The target was a DUF1349 domain-containing protein from Rhodospirillaceae, and the sequence used may represent one domain of it.

Target sequence: MTPSPPPPDSGLEIDGPALLQKWSARGTHHVLTPLPRGEFWRDQEGTARFAALPGTKYALALSASDVRPPAFASLWPGIELRVTCAARLGAVLAPGIDAWTAERPFVAGDVAAFDGEGADYRVVESDGMSLRLAPHAGAVCVMVRPILTMMVRDWSLGLLEWEGRHPWRLLLEEV

Starting binder sequence: NDDEEEKKFFKLIFKAVMKIPGVSDEETQKFMVKAQVFVQNMDPDDDLEEPADKLVEILKKAQ

Folding the sequences together gives this model.
Amino acid sequence: MTPSPPPPDSGLEIDGPALLQKWSARGTHHVLTPLPRGEFWRDQEGTARFAALPGTKYALALSASDVRPPAFASLWPGIELRVTCAARLGAVLAPGIDAWTAERPFVAGDVAAFDGEGADYRVVESDGMSLRLAPHAGAVCVMVRPILTMMVRDWSLGLLEWEGRHPWRLLLEEV
Amino acid sequence: NDDEEEKKFFKLIFKAVMKIPGVSDEETQKFMVKAQVFVQNMDPDDDLEEPADKLVEILKKAQ
């Protein structure tokens, strides 16, 4: 049986004052989910209504199985962690708008930008919060890897006795 | 899914959305967010091309 190649480096990093050291893992499964923001009600006719609030916050579910899992003993609900996501979030720049400021920090050196024909655009400068593209005539989508400040909601740690591995799960919500 | 496959997926989606008449920049941004969530919830071994076609059809019907 040919051994499977190792999983690729995801770029995911987790850090914070409550961790003994910054943690990054190959093969961590992560799911970034927008949290609903707004008010739900029913009108006089019983029809469900929703008024969305501006801005989007995210929940993040992380899971993996490691020989040496993260040191979760110091993580309490409400502890803040900084998460450099592997997944990308996007924004659309209108035609003629070359500058963009994100709602949150992002990895400055890892930006994908492309127009509606699929042509790539060069990022001229980025400081990890803002970026500027080379001039373009049409709308451009930018995709960045966000850096989120997240609050610990829950975690769990187990043991797979025949492999000596610890499956773990960490649930986070953006502050 | 690897990073290059995700980029191809988003290029396909953006290309299709930009061809839909009357879609505003705000609607385009909302759809790109939905596409991002969709990709994050997929099995990492799944091919992204067929799901991209399905998402574009859903967007066209919602317009």

The site spanned several strands and adjoining loops of the target. The strands supplied nonpolar side chains, including V92, F114, C141 and M143, while the loops carried charged residues such as R88, D110 and D120 and the glycines G116 and G118. The 63-residue minibinder faced this surface with two helices. Every structure and binding outcome described here was predicted by computation rather than measured. Each mutant was made from, and compared with, the best design so far, called the baseline.

## Mutant 1: V33N

Binder V33, in helix 2, only grazed target Y58. With asparagine in its place, computed binding went up, and the mutant became the baseline. N33 itself made no steady contact. Elsewhere, binder Q36 gained packing against target M143, and binder M18 lost target G116. These shifts did not clearly explain the gain.

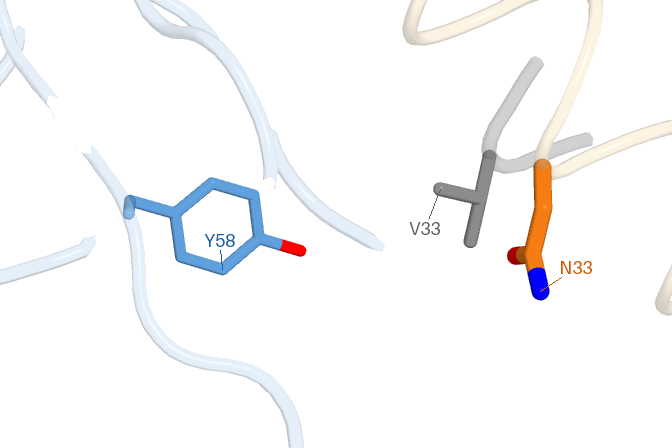
V33N near target Y58, with the old side chain gray, the new one orange and target residues blue. Only one of the repeated predictions is pictured each time, with dashes for its possible hydrogen bonds; the description keeps to bonds found in a majority of the models.

## Mutant 2: M18L

Leucine replaced binder M18, a helix 1 residue that rested against target A139. The change was predicted to be tolerated, and the baseline stayed. L18 only brushed target G116 and A139, while binder F10 gained contact with target F114. Close packing at position 18 appeared to matter little.

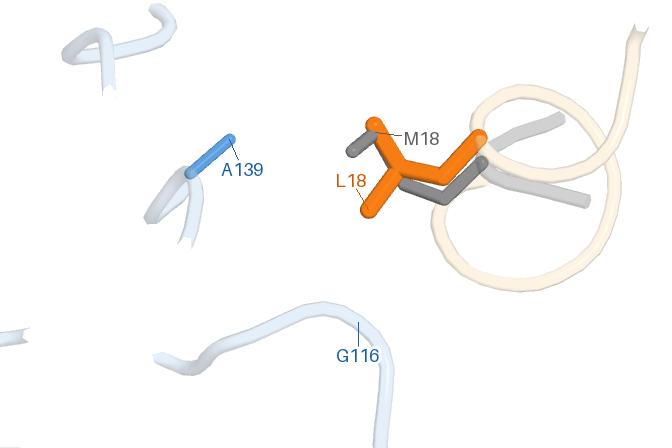
M18L beside target G116 and A139.

## Mutant 3: F14L

Binder F14, in helix 1, sat among target V92, F114, D115, G116, A139, V140 and C141. When it became leucine, predicted affinity was far lower, and the mutant was discarded. The binder could no longer be placed reliably on the target. Leucine is hydrophobic too, but probably could not cover this patch as a broad, flat ring did.

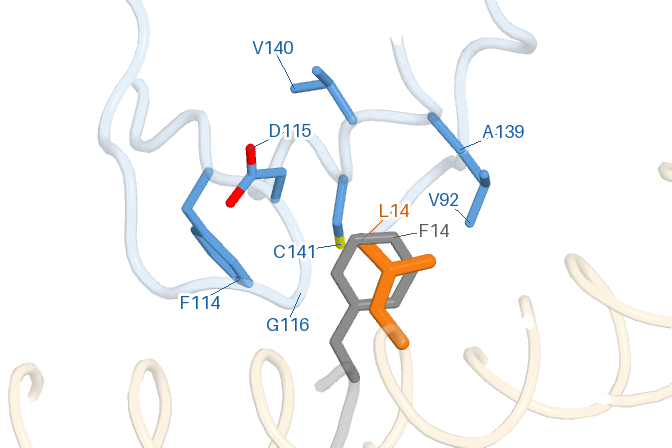
F14L with target V92, F114, D115, G116, A139, V140 and C141.

## Mutant 4: Q36L

In helix 2, binder Q36 packed against target L89 and M143 and hydrogen-bonded to the backbone of G90. The modelled interaction got weaker with leucine there, so glutamine was retained. L36 touched target R88, L89 and M143, but its side chain could form no hydrogen bond, a loss that packing apparently did not repay. Binder K7 also lost contact with target A112.

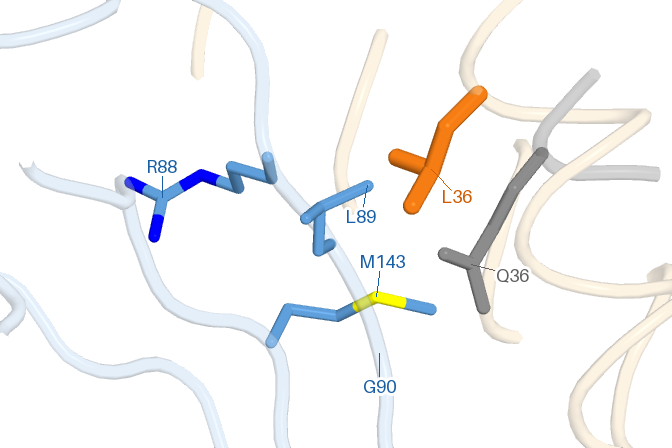
Q36L among target R88, L89, G90 and M143.

## Mutant 5: F10Y

Binder F10, which lay against target M143 from helix 1, was replaced by tyrosine. Computed binding held steady, leaving the baseline unchanged. Y10 touched both F114 and M143 of the target, suggesting that there was room for the added hydroxyl but little use for it.

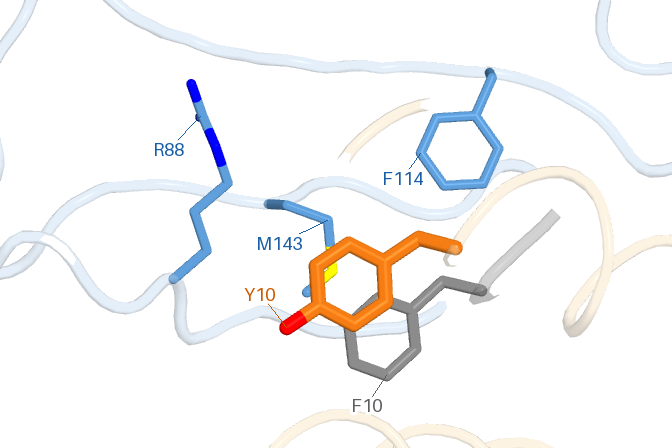
F10Y with target R88, F114 and M143.

## Mutant 6: K7L and Q36T

Two replacements came together. Binder K7, in helix 1, touched target A112 and lay near the like charge of R88, while binder Q36 contacted target L89 and M143 and bonded to the G90 backbone. The pair was predicted to be advantageous, and both were carried forward.

L7 packed against target R88 and A112, and T36 touched R88 and hydrogen-bonded to its backbone. Binder F10 also gained target R88 and F114, and binder D25 reached target V92. Leucine plausibly relieved charge repulsion while threonine preserved a polar link to the backbone, but neither was tested alone, so the credit could not be divided.

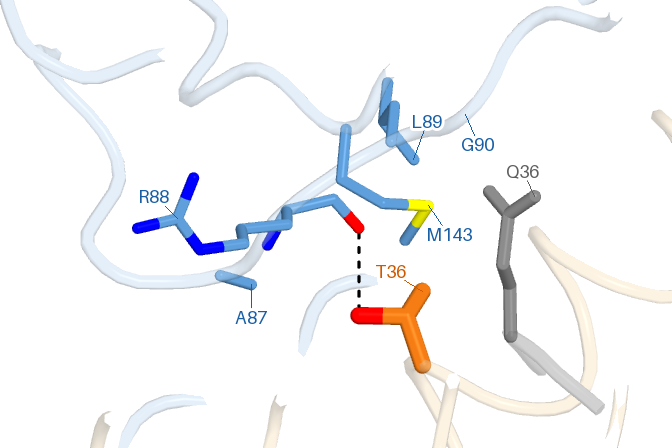
Q36T with target A87, R88, L89, G90 and M143.

## Mutant 7: F14Y

Tyrosine replaced binder F14 in the patch lined by target V92, F114 to G116 and A139 to C141. Predicted affinity was about the same, and phenylalanine stayed. Y14 kept target F114, D115, G116 and C141. Binder M32 gained target M143, while binder F10 lost target R88. Set beside F14L, this suggested that the aromatic ring was the important feature.

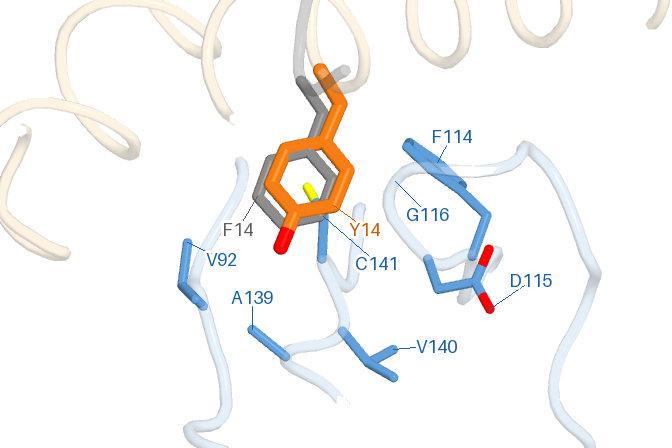
F14Y with target V92, F114 to G116 and A139 to C141.

## Mutant 8: D3E

Binder D3, early in helix 1, formed a salt bridge with target R88. Lengthening it to glutamate left the modelled interaction essentially unchanged, and the replacement was not adopted. E3 kept the bridge but lay near the negative target D110, and binder L7 lost its packing against R88. Either acid seemed able to serve.

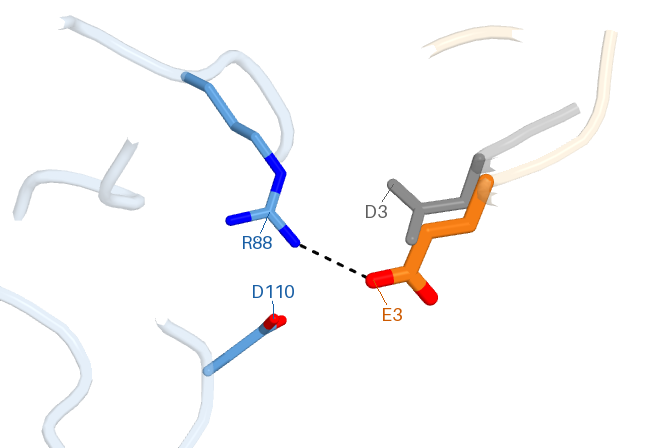
D3E near target R88 and D110.

## Mutant 9: F10H

Binder F10, by now in contact with target R88, F114 and M143, was changed to histidine. The modelled interaction got stronger, giving a new baseline. H10 retained target F114 and M143, and binder L7, M32 and T36 gained contacts with target M143, F114 and A87, respectively. The smaller ring may have let its neighbors settle closer, which would fit the lack of benefit from the larger tyrosine.

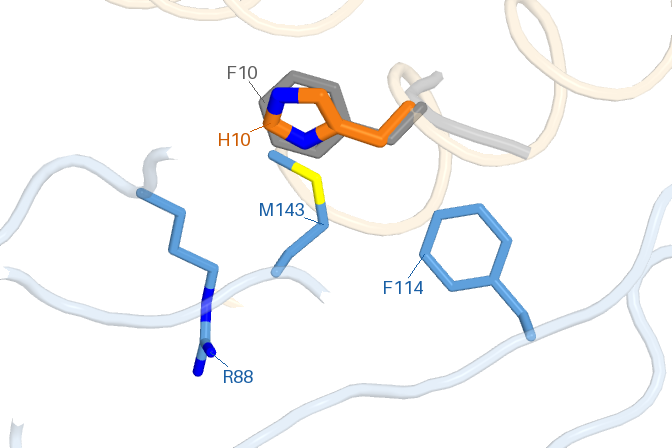
F10H with target R88, F114 and M143.

## Mutant 10: D25L

In helix 2, binder D25 leaned on target V92. Leucine there was predicted to be tolerated, without an advantage that would change the baseline. L25 touched target V92 and A94, and binder Q29 gained V92. However, binder K11 lost packing against target G118, and binder N41 lost a hydrogen bond to target H29. The gains and losses may have cancelled.

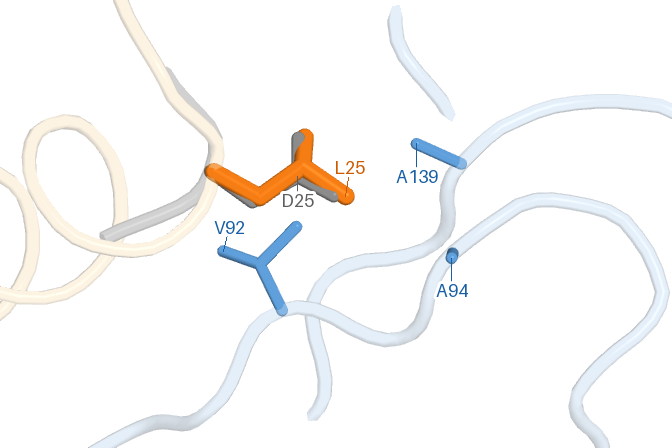
D25L beside target V92, A94 and A139.

## Mutant 11: D25L and E27L

Leucines replaced both binder D25, which touched target V92, and binder E27, a helix 2 residue with no lasting target contact. Computed binding hardly moved, and neither was kept. L25 reached target V92, A94 and A139, whereas L27 found no partner. Binder Q29 traded packing on target G90 for V92, and contacts with target A87 and H29 disappeared. More nonpolar surface here apparently brought no net benefit.

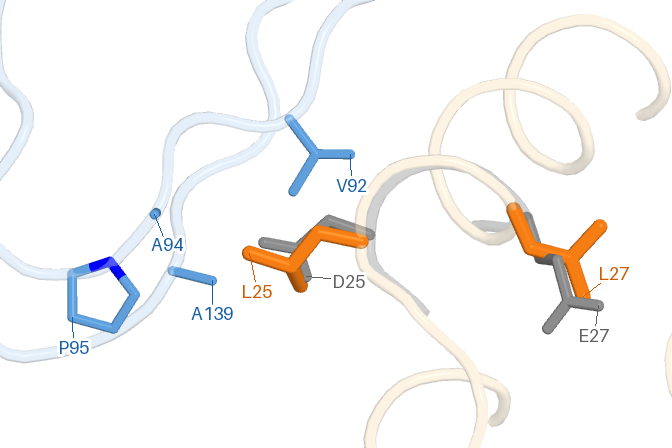
D25L and E27L with target V92, A94, P95 and A139.

## Mutant 12: K8R

Binder K8, in helix 1, had no consistent contact with the target. With arginine there, predicted affinity was lower, and lysine was retained. R8 likewise made no steady contact, while binder T36 lost target A87 and binder N41 lost its bond to target H29. Both losses had also occurred in the preceding, neutral mutant, so they did not explain the decline.

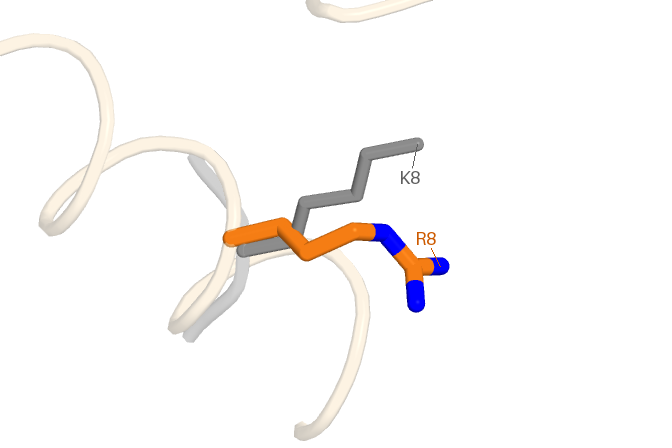
K8R, with no target residue near enough to draw.

## Mutant 13: I13V

Binder I13, another helix 1 residue without a steady target partner, was shortened to valine. The modelled interaction was about as strong as before, and the baseline stood. V13 also stayed out of the interface. Binder F14 lost target V92 and binder N41 lost target H29, apparently at little cost.

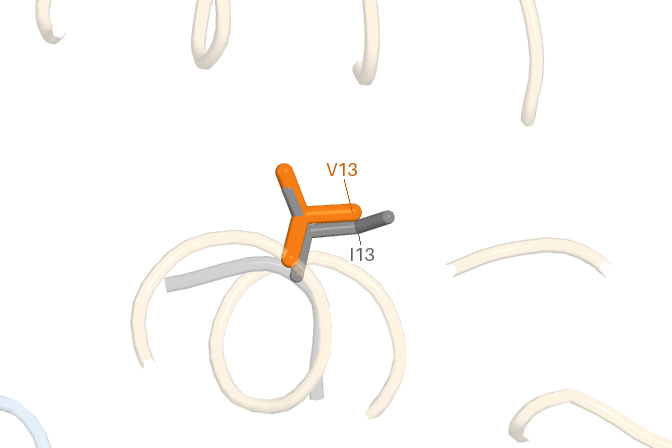
I13V, with no target residue close enough to be shown.

## Mutant 14: K11F

From helix 1, binder K11 packed against target F114 and G118, hydrogen-bonded to the G118 backbone and formed a salt bridge with D120. Its replacement by phenylalanine was predicted to be severely damaging and was rejected. No dependable bound arrangement emerged. The ring could supply neither polar interaction, and its bulk may also have crowded the target loop.

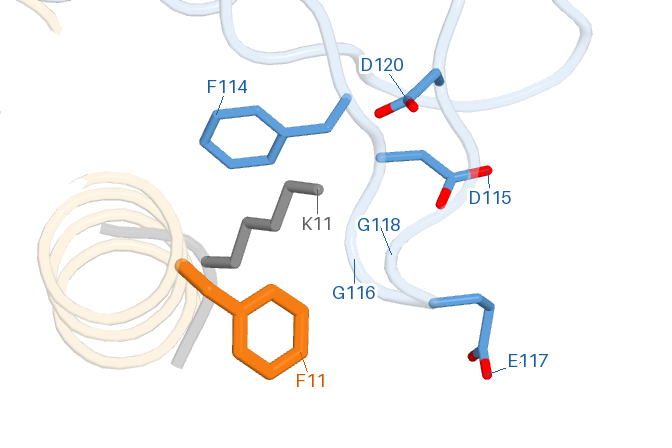
K11F with target F114 to G118 and D120.

## Mutant 15: D3E

Glutamate was tried again at binder D3, which in this baseline paired with target R88 and lay near D110. Predicted affinity was little changed, so aspartate remained. E3 had the same attractive and repulsive neighbors, probably explaining the similar result. Elsewhere, binder Q40 gained target L32, while binder L7, T36 and N41 lost target M143, A87 and H29, respectively.

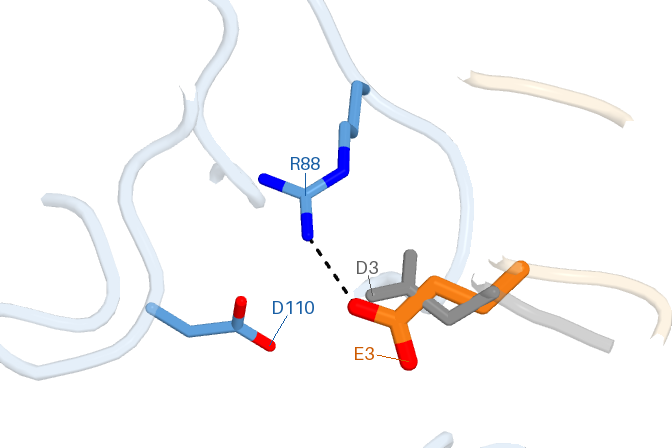
D3E alongside target R88 and D110.

## Mutant 16: K11V

Valine replaced binder K11, the partner of target F114, G118 and D120. Computed binding went down, and the mutant was set aside. V11 still touched target F114 but lacked the hydrogen bond and salt bridge, and binder L7 lost target M143. Both nonpolar replacements thus pointed to the value of lysine's charged tip, with valine perhaps costing less than phenylalanine because it was easier to accommodate.

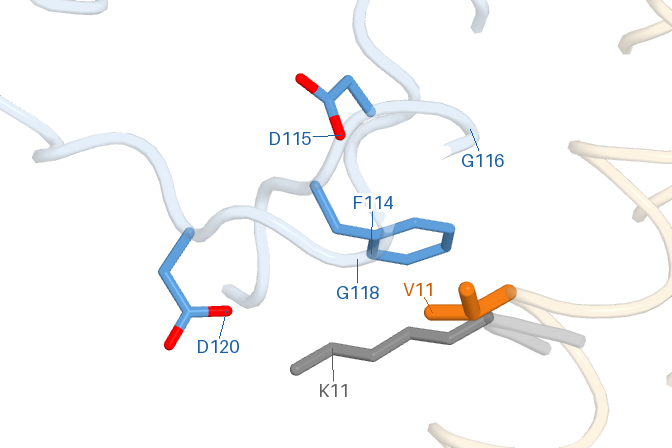
K11V with target F114, D115, G116, G118 and D120.

## Mutant 17: N1K

Binder N1, in the loop at the start of the chain, had no stable contact with the target. Predicted affinity was higher with lysine there, and this mutant became the baseline. K1 made no steady contact either, and binder T36 lost its packing against target A87. The contacts offered no explanation for the improvement.

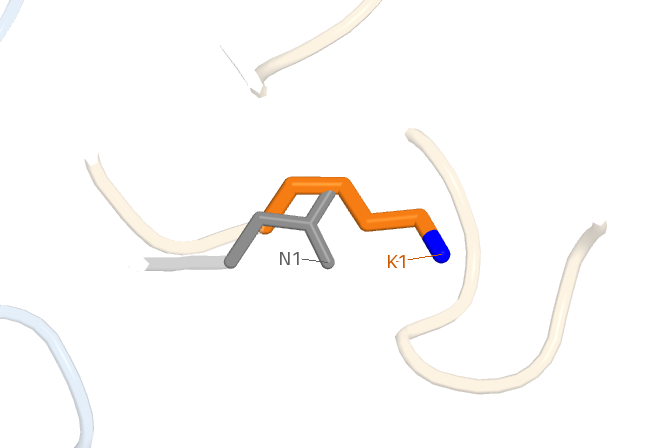
N1K, with no target residue within drawing range.

## Mutant 18: V37K

Binder V37, in helix 2, lightly touched target L32 and P34. Changing it to lysine made the modelled interaction weaker, so valine stayed. K37 found no steady partner. Binder M18 and P44 gained target A139 and H29, but binder H10 lost target F114, binder D25 lost target V92, and binder K11 lost its bond to target G118. A charge beside nonpolar residues may have shifted the whole binder.

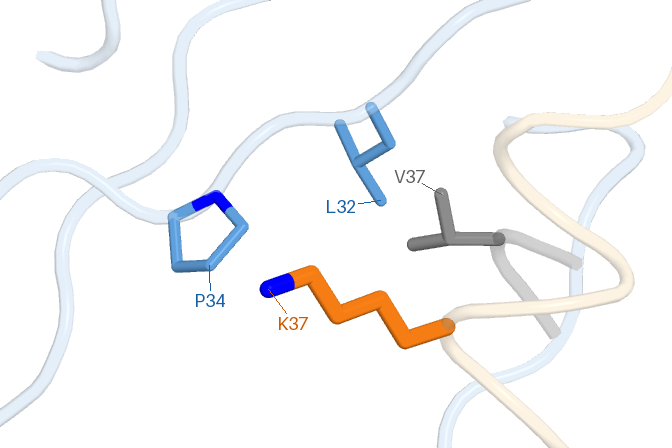
V37K near target L32 and P34.

## Mutant 19: F14S and T28Y

Serine replaced binder F14, with its broad contacts around target V92, F114 and C141, and tyrosine replaced binder T28, which touched target V92 from helix 2. Computed binding went down sharply, and neither change was kept. The complex could not be modelled with confidence. Loss of the ring was a likely cause, given F14L, although the bulkier residue at position 28 may have contributed.

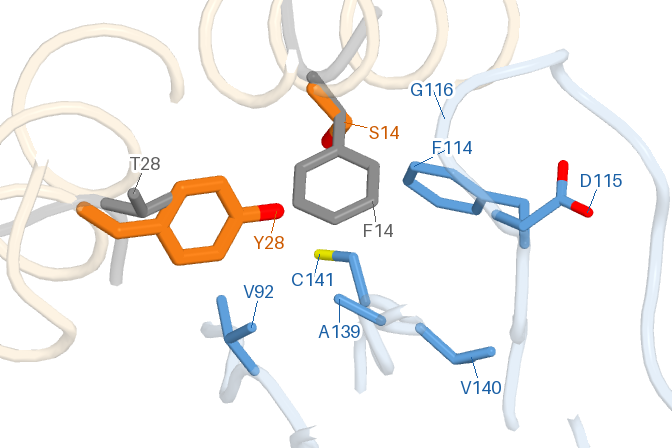
F14S and T28Y laid onto the earlier design's pose, with target V92, F114 to G116 and A139 to C141.

## What the predictions favored

The best design was mutant 17, which carried N1K, K7L, F10H, V33N and Q36T. Its predicted affinity was far higher than that of the starting binder, and its interface was modelled with confidence.

Final binder sequence: KDDEEELKFHKLIFKAVMKIPGVSDEETQKFMNKATVFVQNMDPDDDLEEPADKLVEILKKAQ

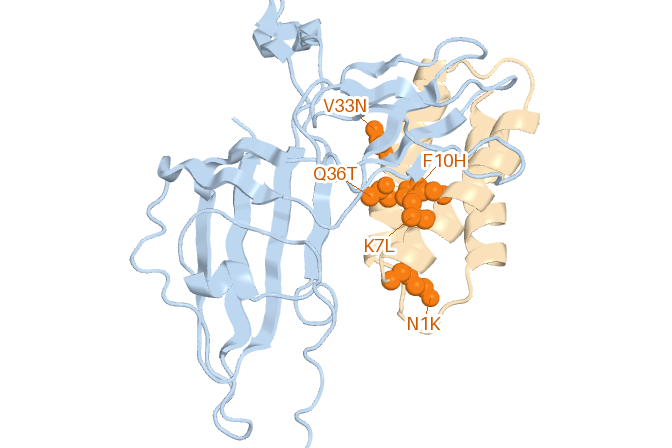
The final complex, with the target pale blue, the binder pale orange and side chains that differ from the start as orange spheres.

In binder helix 1, the predictions favored an aromatic ring at position 14, against the target patch around F114 and C141, and lysine at 11, reaching target D120 and the G118 backbone. Histidine was preferred at 10, beside target F114 and M143, and either acid at 3 paired with target R88. Leucine at 7, also beside R88, was favored together with threonine at 36.

In helix 2, the models favored polar side chains able to bond to the target's backbone. In the final complex, binder Q29, N33 and T36 bonded to the backbone of target V92, G90 and R88, respectively, while binder M32 packed against target F114, C141 and M143.

The predictions argued against removing the ring at binder position 14, placing nonpolar residues at 11 or 36, or putting lysine at 37, and leucines at 25 and 27 added nothing. Away from the interface, they preferred lysine to asparagine at 1 and to arginine at 8, for reasons the contacts did not reveal.